Fitting a minibinder to a carrier domain-containing protein

How can a binder grip a surface that mixes small side chains, exposed leucines, open backbone and charges of both signs? It has to cover the nonpolar parts without leaving polar groups stranded from water. That is the problem posed by this site on a carrier domain-containing protein from Streptosporangiales.

Target sequence: MDQRTIEDLIIELVARDIRTDPESLRDRLEQTGDELPIDSLLAAEVVARLEAQCGVKLPTTAETARALRSVRDFAAIVLDLITAAARDQRVREGA

Starting minibinder, 94 residues: SEAARRVERALLDLADEMIRQFERRIDRSGGRPLSDRRVRRLLESIKRFVKLIANLYAEQAGIPEAEVERLDARVSREIDRKFDAFLARRAARQ

Computed backbone of the complex, before any changes:
């Protein structure tokens, strides 16, 4: 799974909830510098859904909170967690 | 500290706003009932999100880590009270 795939997942989740076309949302994000057009409740739901679908738990840190405003930054945090989880699983299995 | 009180007030205001957003979503669905499990899951998501934002606000205000722990405990208790009030309102409407 790569950065673009996670960005696309975030865009699909948001577009569904605000009832807009995912391609239209993607175009808007490119024009507005990746700022997600979401209220706090939707942000919380997107976080919970990404955690469930990707099998990760976002850390409750200020860094994570800052990243949630940008689709690119949000996806980057999730990718780092997926990558770390995959490394940890390989170490456990290779022991 | 005065900064911790301001941050606490901001976090509880955020929780109130998120509960109002949830109530608006329920109203838009035409009164279609959500399951108790789904309601509890959404409330849990609100609480986790407010705790995430609490760490950002505390960092921005320069609040010491020990004070942040006490702030989190107070905010958690007040959020639970808000959820109890929400659930009571929901039960009364059924």
């Amino acid at each position: 799974m790569d950065q673009r795939t996670i960005e696309d997942l975030i865009i699909e989740l948001v577009a569904r909830d605000i009832r807009t076309d995912p391609e239209s949302l993607r175009d808007r994000l490119e024009q507005t510098g990746d700022e997600l057009p979401i209220d706090s409740l939707l942000a919380a739901e997107v976080v919970a859904r990404l955690e469930a679908q990707c099998g990760v738990k976002l850390p409750t840190t200020a860094e994570t909170a800052r990243a949630l405003r940008s689709v690119r930054d949000f996806a980057a945090i999730v990718l780092d967690l997926i990558t770390a989880a995959a490394r940890d699983q390989r170490v456990r299995e290779g022991a | 500290s005065e900064a911790a009180r301001r941050v606490e007030r901001a976090l509880l205001d955020l929780a109130d706003e998120m509960i109002r957003q949830f109530e608006r979503r329920i109203d838009r669905s035409g009164g279609r009932p959500l399951s108790d499990r789904r309601v509890r899951r959404l409330l849990e998501s609100i609480k986790r999100f407010v705790k995430l934002i609490a760490n950002l606000y505390a960092e921005q205000a320069g609040i010491p880590e020990a004070e942040v722990e006490r702030l989190d405990a107070r905010v958690s208790r007040e959020i639970d009270r808000k959820f109890d009030a929400f659930l009571a309102r929901r039960a009364a409407r059924q």

The structures here are models, so every effect on binding is a prediction rather than a measurement. Substitutions are always in the binder. Each mutant is built on the running best, initially the starting design, and replaces it only by outperforming it.

Binder R25, on helix 1, lies against target L41 and forms a salt bridge with E45. What does R25K do?

Prediction: Binding is expected to stay about the same, so R25 remains. Lysine pairs with target D17 and E45 but leaves L41, perhaps an even trade.

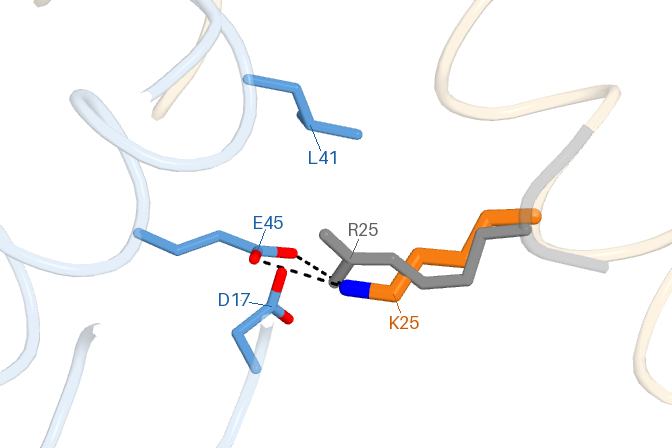
R25K near target D17, L41 and E45, with the old side chain gray, the new one orange and target residues blue. Throughout, dashed lines are the polar contacts of just the one model drawn; the discussion ignores those that don't recur across predictions.

On helix 2, binder I46 touches target L41, while binder E59 touches target A62 and pairs with R66. How does I46F+E59Q fare?

Prediction: It underperforms in silico. Phenylalanine adds target A44, and glutamine keeps A62 but only hydrogen-bonds to R66. Losing the charge pair may be the cost, though neither substitution is isolated.

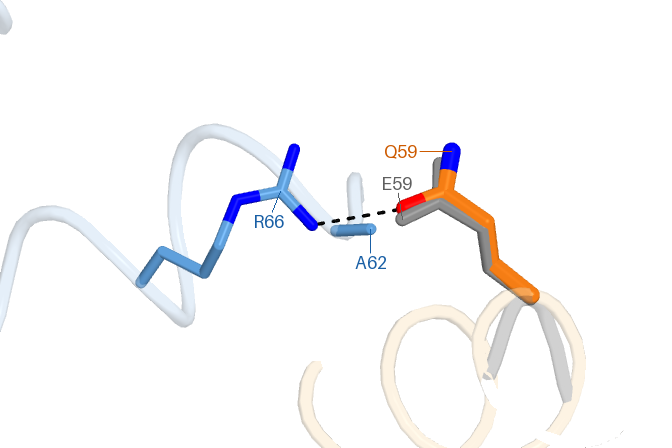
E59Q beside target A62 and R66.

Binder L52, on helix 2, rests against target T60, T61, T64 and A65. What follows from L52I?

Prediction: L52I is predicted to boost binding and joins the running best. Isoleucine keeps these contacts except T61, and binder R48 now touches target K57. Branching nearer the backbone may suit this threonine-lined patch.

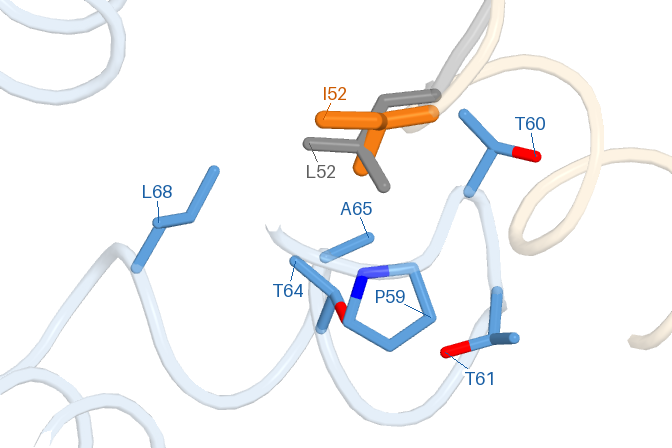
L52I among target T60, T61, T64 and A65.

Binder Q21, on helix 1, contacts target D39 and L41 and hydrogen-bonds to the L41 backbone. What is the effect of Q21L?

Prediction: Modelled binding is essentially unchanged, and the substitution is set aside. Leucine keeps both neighbors, and its nonpolar surface may offset the lost hydrogen bond.

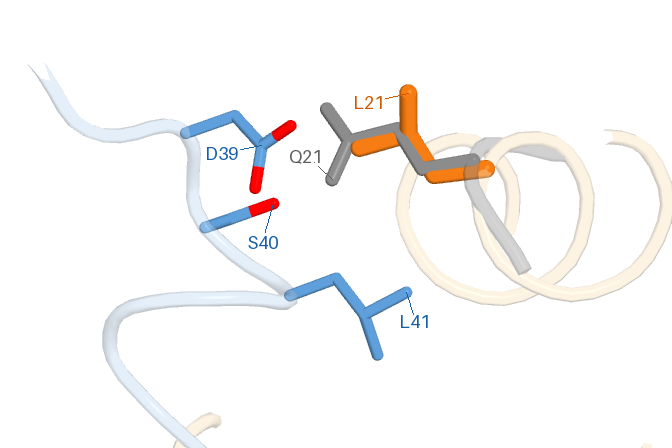
Q21L beside target D39, S40 and L41.

Binder F49, on helix 2, sits among target S40, A43, A44 and L68. What happens with F49Y?

Prediction: The mutant is predicted to bind more tightly and becomes the running best. Tyrosine touches the same residues, so the contacts do not explain the gain.

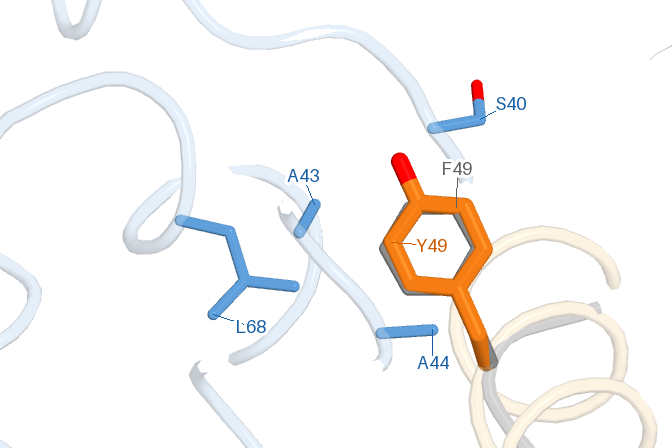
F49Y among target S40, A43, A44 and L68.

Binder I52 touches target T60, T64 and A65. How does I52L compare, now that tyrosine is nearby?

Prediction: It is a poorer predicted binder, so isoleucine stays. Leucine adds target T61 and L68, and binder L56 reaches target R66. Shape apparently matters more here than breadth of contact.

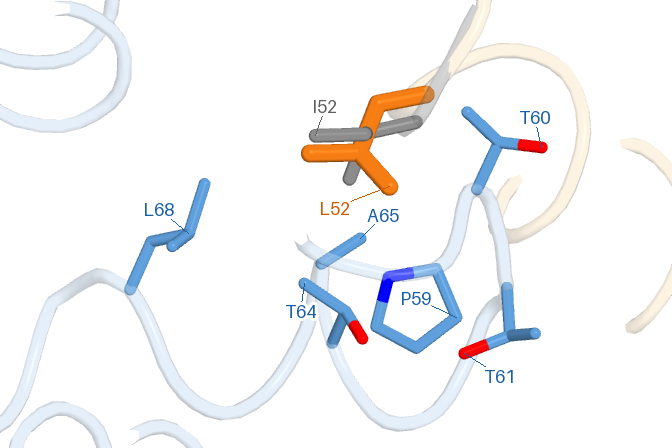
I52L among target T60, T61, T64, A65 and L68.

Binder Q21 still meets target D39 and L41. Binder R48, on helix 2, pairs with target E51 and hydrogen-bonds to the L58 backbone. What does Q21L+R48K do?

Prediction: It outperforms in silico, and both substitutions are carried forward. Leucine again gives up its position's hydrogen bond. Lysine keeps arginine's polar interactions and also nestles against target E51, L58 and T60. The earlier neutral Q21L result points toward lysine's fit as the cause, although R48K is not tested alone.

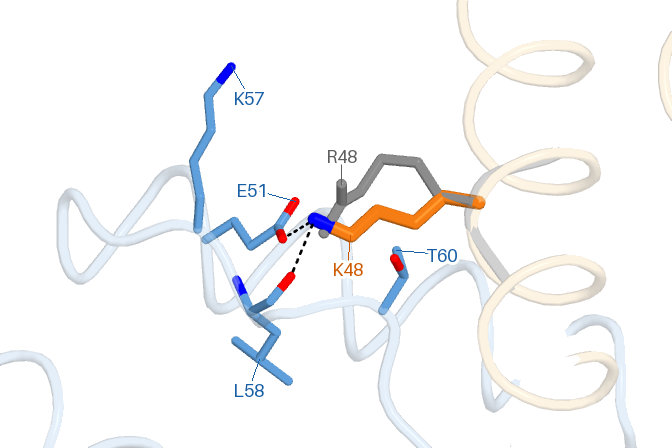
R48K near target E51, K57, L58 and T60.

Binder M18, on helix 1, touches target S40, and binder S45, on helix 2, grazes target A44 and A48. What comes of M18A+S45A?

Prediction: Computed binding holds level, and the running best stands. Binder A18 touches target S40 and L41, and binder A45 meets target A44. New hydrogen bonds from binder L14, E17 and A18 to target S40 may balance the lost methionine bulk and binder K48's lost packing against target E51.

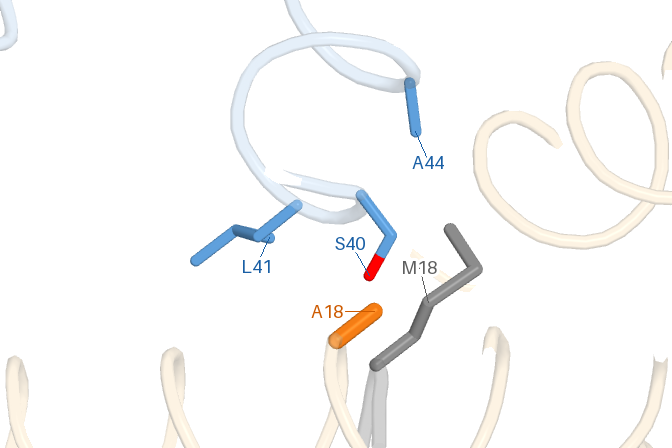
M18A near target S40, L41 and A44.

Binder I53, on helix 2, only brushes target A65, while binder E59 meets target A62 and R66. How does I53E+E59R perform?

Prediction: The pair is predicted to diminish binding. Glutamate forms a salt bridge with target R69, and arginine with target E63. However, the new arginine also lies near target R66, and repulsion may outweigh those gains.

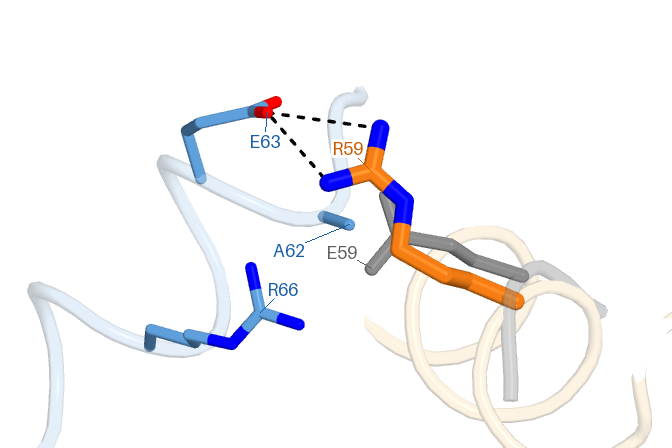
E59R near target A62, E63 and R66.

Binder Y49 covers target S40, A43, A44 and L68. Binder N55, on helix 2, touches target T61 and hydrogen-bonds to the T60 backbone. What about Y49F+N55V?

Prediction: This is expected to be a far weaker binder. Phenylalanine keeps the ring's contacts, while valine touches target T60, T61 and A62 without the hydrogen bond. Binder K48 also loses packing against target E51 and T60. Both substitutions plausibly contribute.

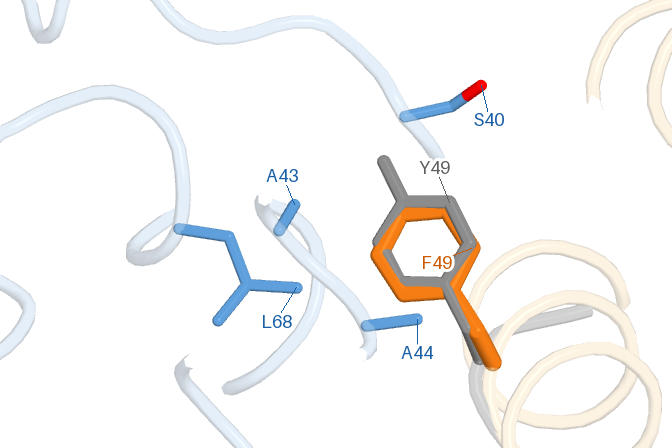
Y49F among target S40, A43, A44 and L68.

With binder Y49 on that same patch, what does Y49N do alone?

Prediction: The mutant is predicted to bind much more weakly. Asparagine retains only target A44, suggesting that a short polar group cannot fill the ring's space. Binder R38 also comes near the like-charged target R49.

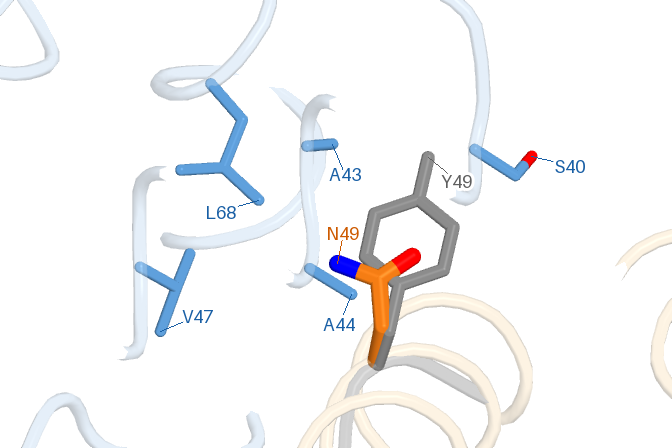
Y49N among target S40, A43, A44, V47 and L68.

Binder Y49 reaches from target S40 to L68, and binder L56, on helix 2, covers target A62 and A65. How does Y49S+L56Y fare?

Prediction: It underperforms by a wide margin in silico, and no reliable bound arrangement emerges. Ring loss at 49 or crowding at 56 could be responsible.

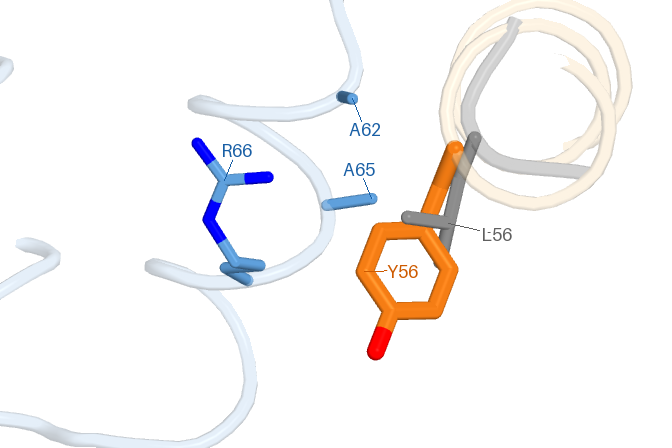
L56Y near target A62, A65 and R66.

Binder K51, on helix 2, leans on target T60, while binder P64, in a loop, has no lasting contact. What results from K51V+P64S?

Prediction: It is a poorer predicted binder. Valine still touches target T60, serine stays unengaged, and binder F22 loses target L41. Valine's low helix preference or a looser loop may be the cause.

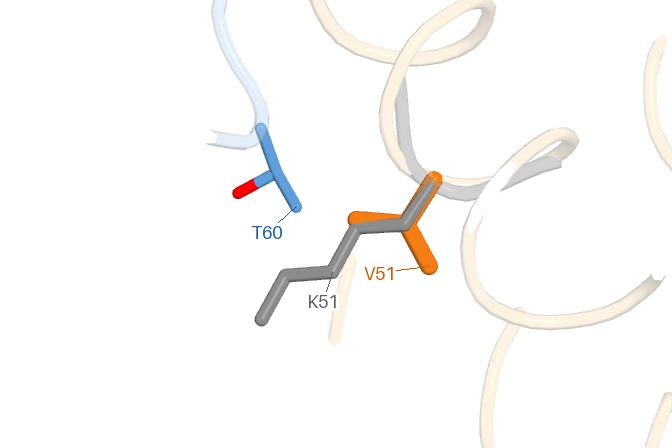
K51V beside target T60.

Binder L21 lies against target D39 and L41. What does L21D change?

Prediction: Expected binding is much the same, and leucine stays. Aspartate keeps target L41 but sits near the negative D39. Binder F22 loses L41 while binder L42 and I46 gain target E45 and L41, respectively, which may compensate.

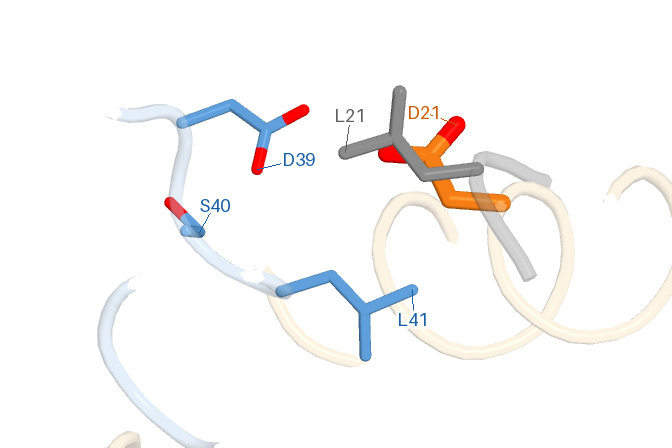
L21D beside target D39, S40 and L41.

Binder L21 meets target D39 and L41, and binder L56 meets target A62 and A65. What is expected of L21F+L56V?

Prediction: The pair is predicted to diminish binding sharply, and the binder cannot be placed with confidence. Position 21 tolerates other changes, which casts suspicion on the shorter valine, but phenylalanine's bulk could also matter.

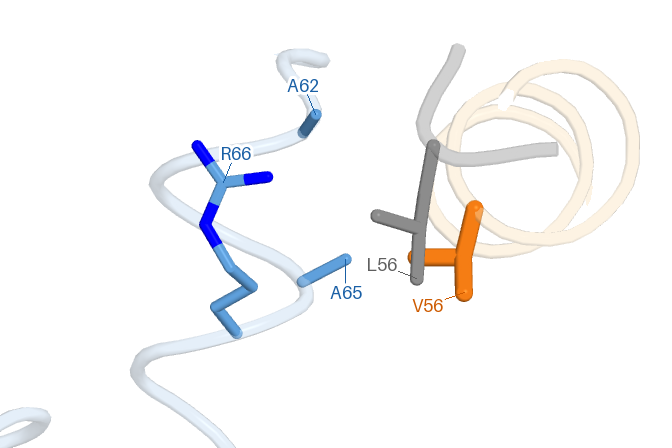
L56V near target A62, A65 and R66.

Binder E59 touches target A62 and forms a salt bridge with R66. How does E59Y compare?

Prediction: It is expected to be a weaker binder. Tyrosine lies against target R66 without pairing with its charge, and binder R25 loses its bridge to target D17. Packing seems a poor replacement for the acid.

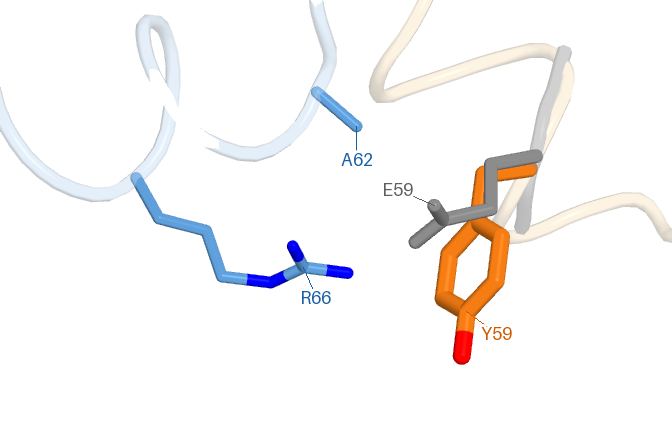
E59Y beside target A62 and R66.

Binder M18 touches target S40, as does binder Y49, which also covers target A43, A44 and L68. What does M18L+Y49D do?

Prediction: It is a far poorer predicted binder, with no dependable model of the complex. Putting a charge on the mostly nonpolar patch is a likely cause, though M18L may contribute.

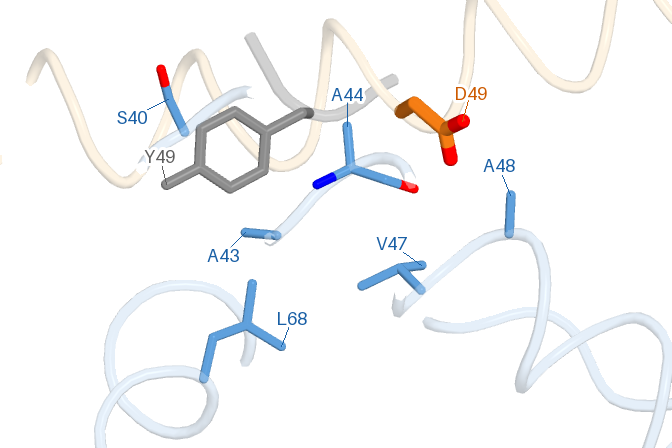
Y49D among target S40, A43, A44, V47, A48 and L68.

Binder I52 rests on target T60, T64 and A65. What happens with I52H?

Prediction: The mutant is predicted to bind far more weakly. Histidine trades target A65 for L58 and L68 and hydrogen-bonds to the P59 backbone. Contacts shift elsewhere too, with losses at binder F22, R25 and K48, so the polar ring may disturb how both helices sit.

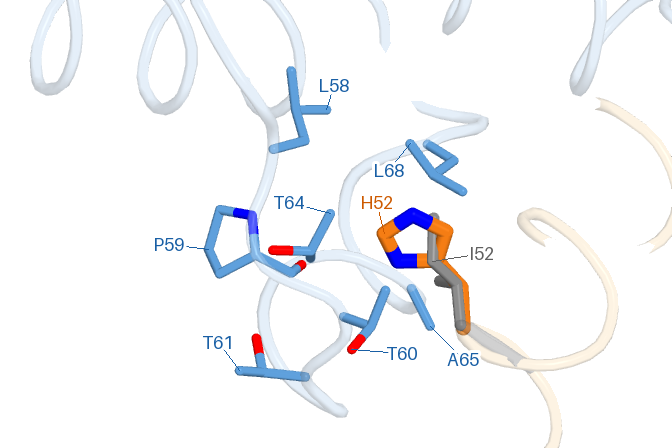
I52H among target L58, P59, T60, T64, A65 and L68.

The best design overall carries Q21L+R48K+F49Y+L52I. It is a far better predicted binder than the start, with a confidently modelled interface.

Final sequence: SEAARRVERALLDLADEMIRLFERRIDRSGGRPLSDRRVRRLLESIKKYVKIIANLYAEQAGIPEAEVERLDARVSREIDRKFDAFLARRAARQ

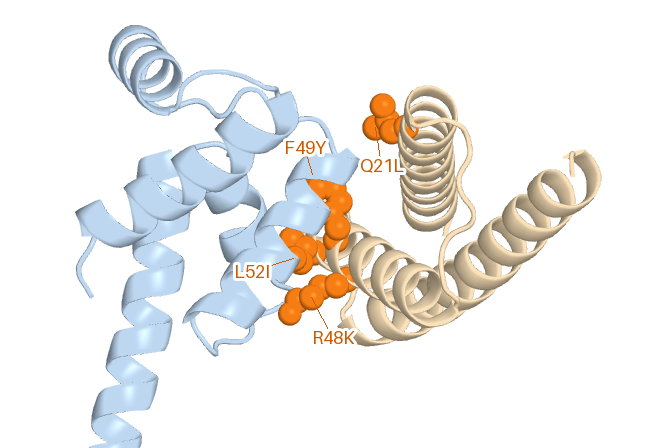
The final complex, with the target pale blue, the binder pale orange and the substituted side chains as orange spheres.

The predictions favor an interface centered on binder helix 2. Position 49 wants an aromatic ring, preferably tyrosine, over target S40, A43, A44 and L68. Position 52 prefers isoleucine to leucine or histidine against target T60, T64 and A65. Charges do best when matched, with binder K48 at target E51 and binder E59 at target R66. Binder N55, with its hydrogen bond to the target backbone, and binder L56, over the target's alanines, look worth keeping, though that evidence comes from paired substitutions.

Binder helix 1 covers target S40 and L41 and appears more tolerant, accepting glutamine, leucine or aspartate at 21 and arginine or lysine at 25. The models argue against small polar or acidic residues at 49, histidine at 52 and removal of the acid at 59, even when the change brings new contacts.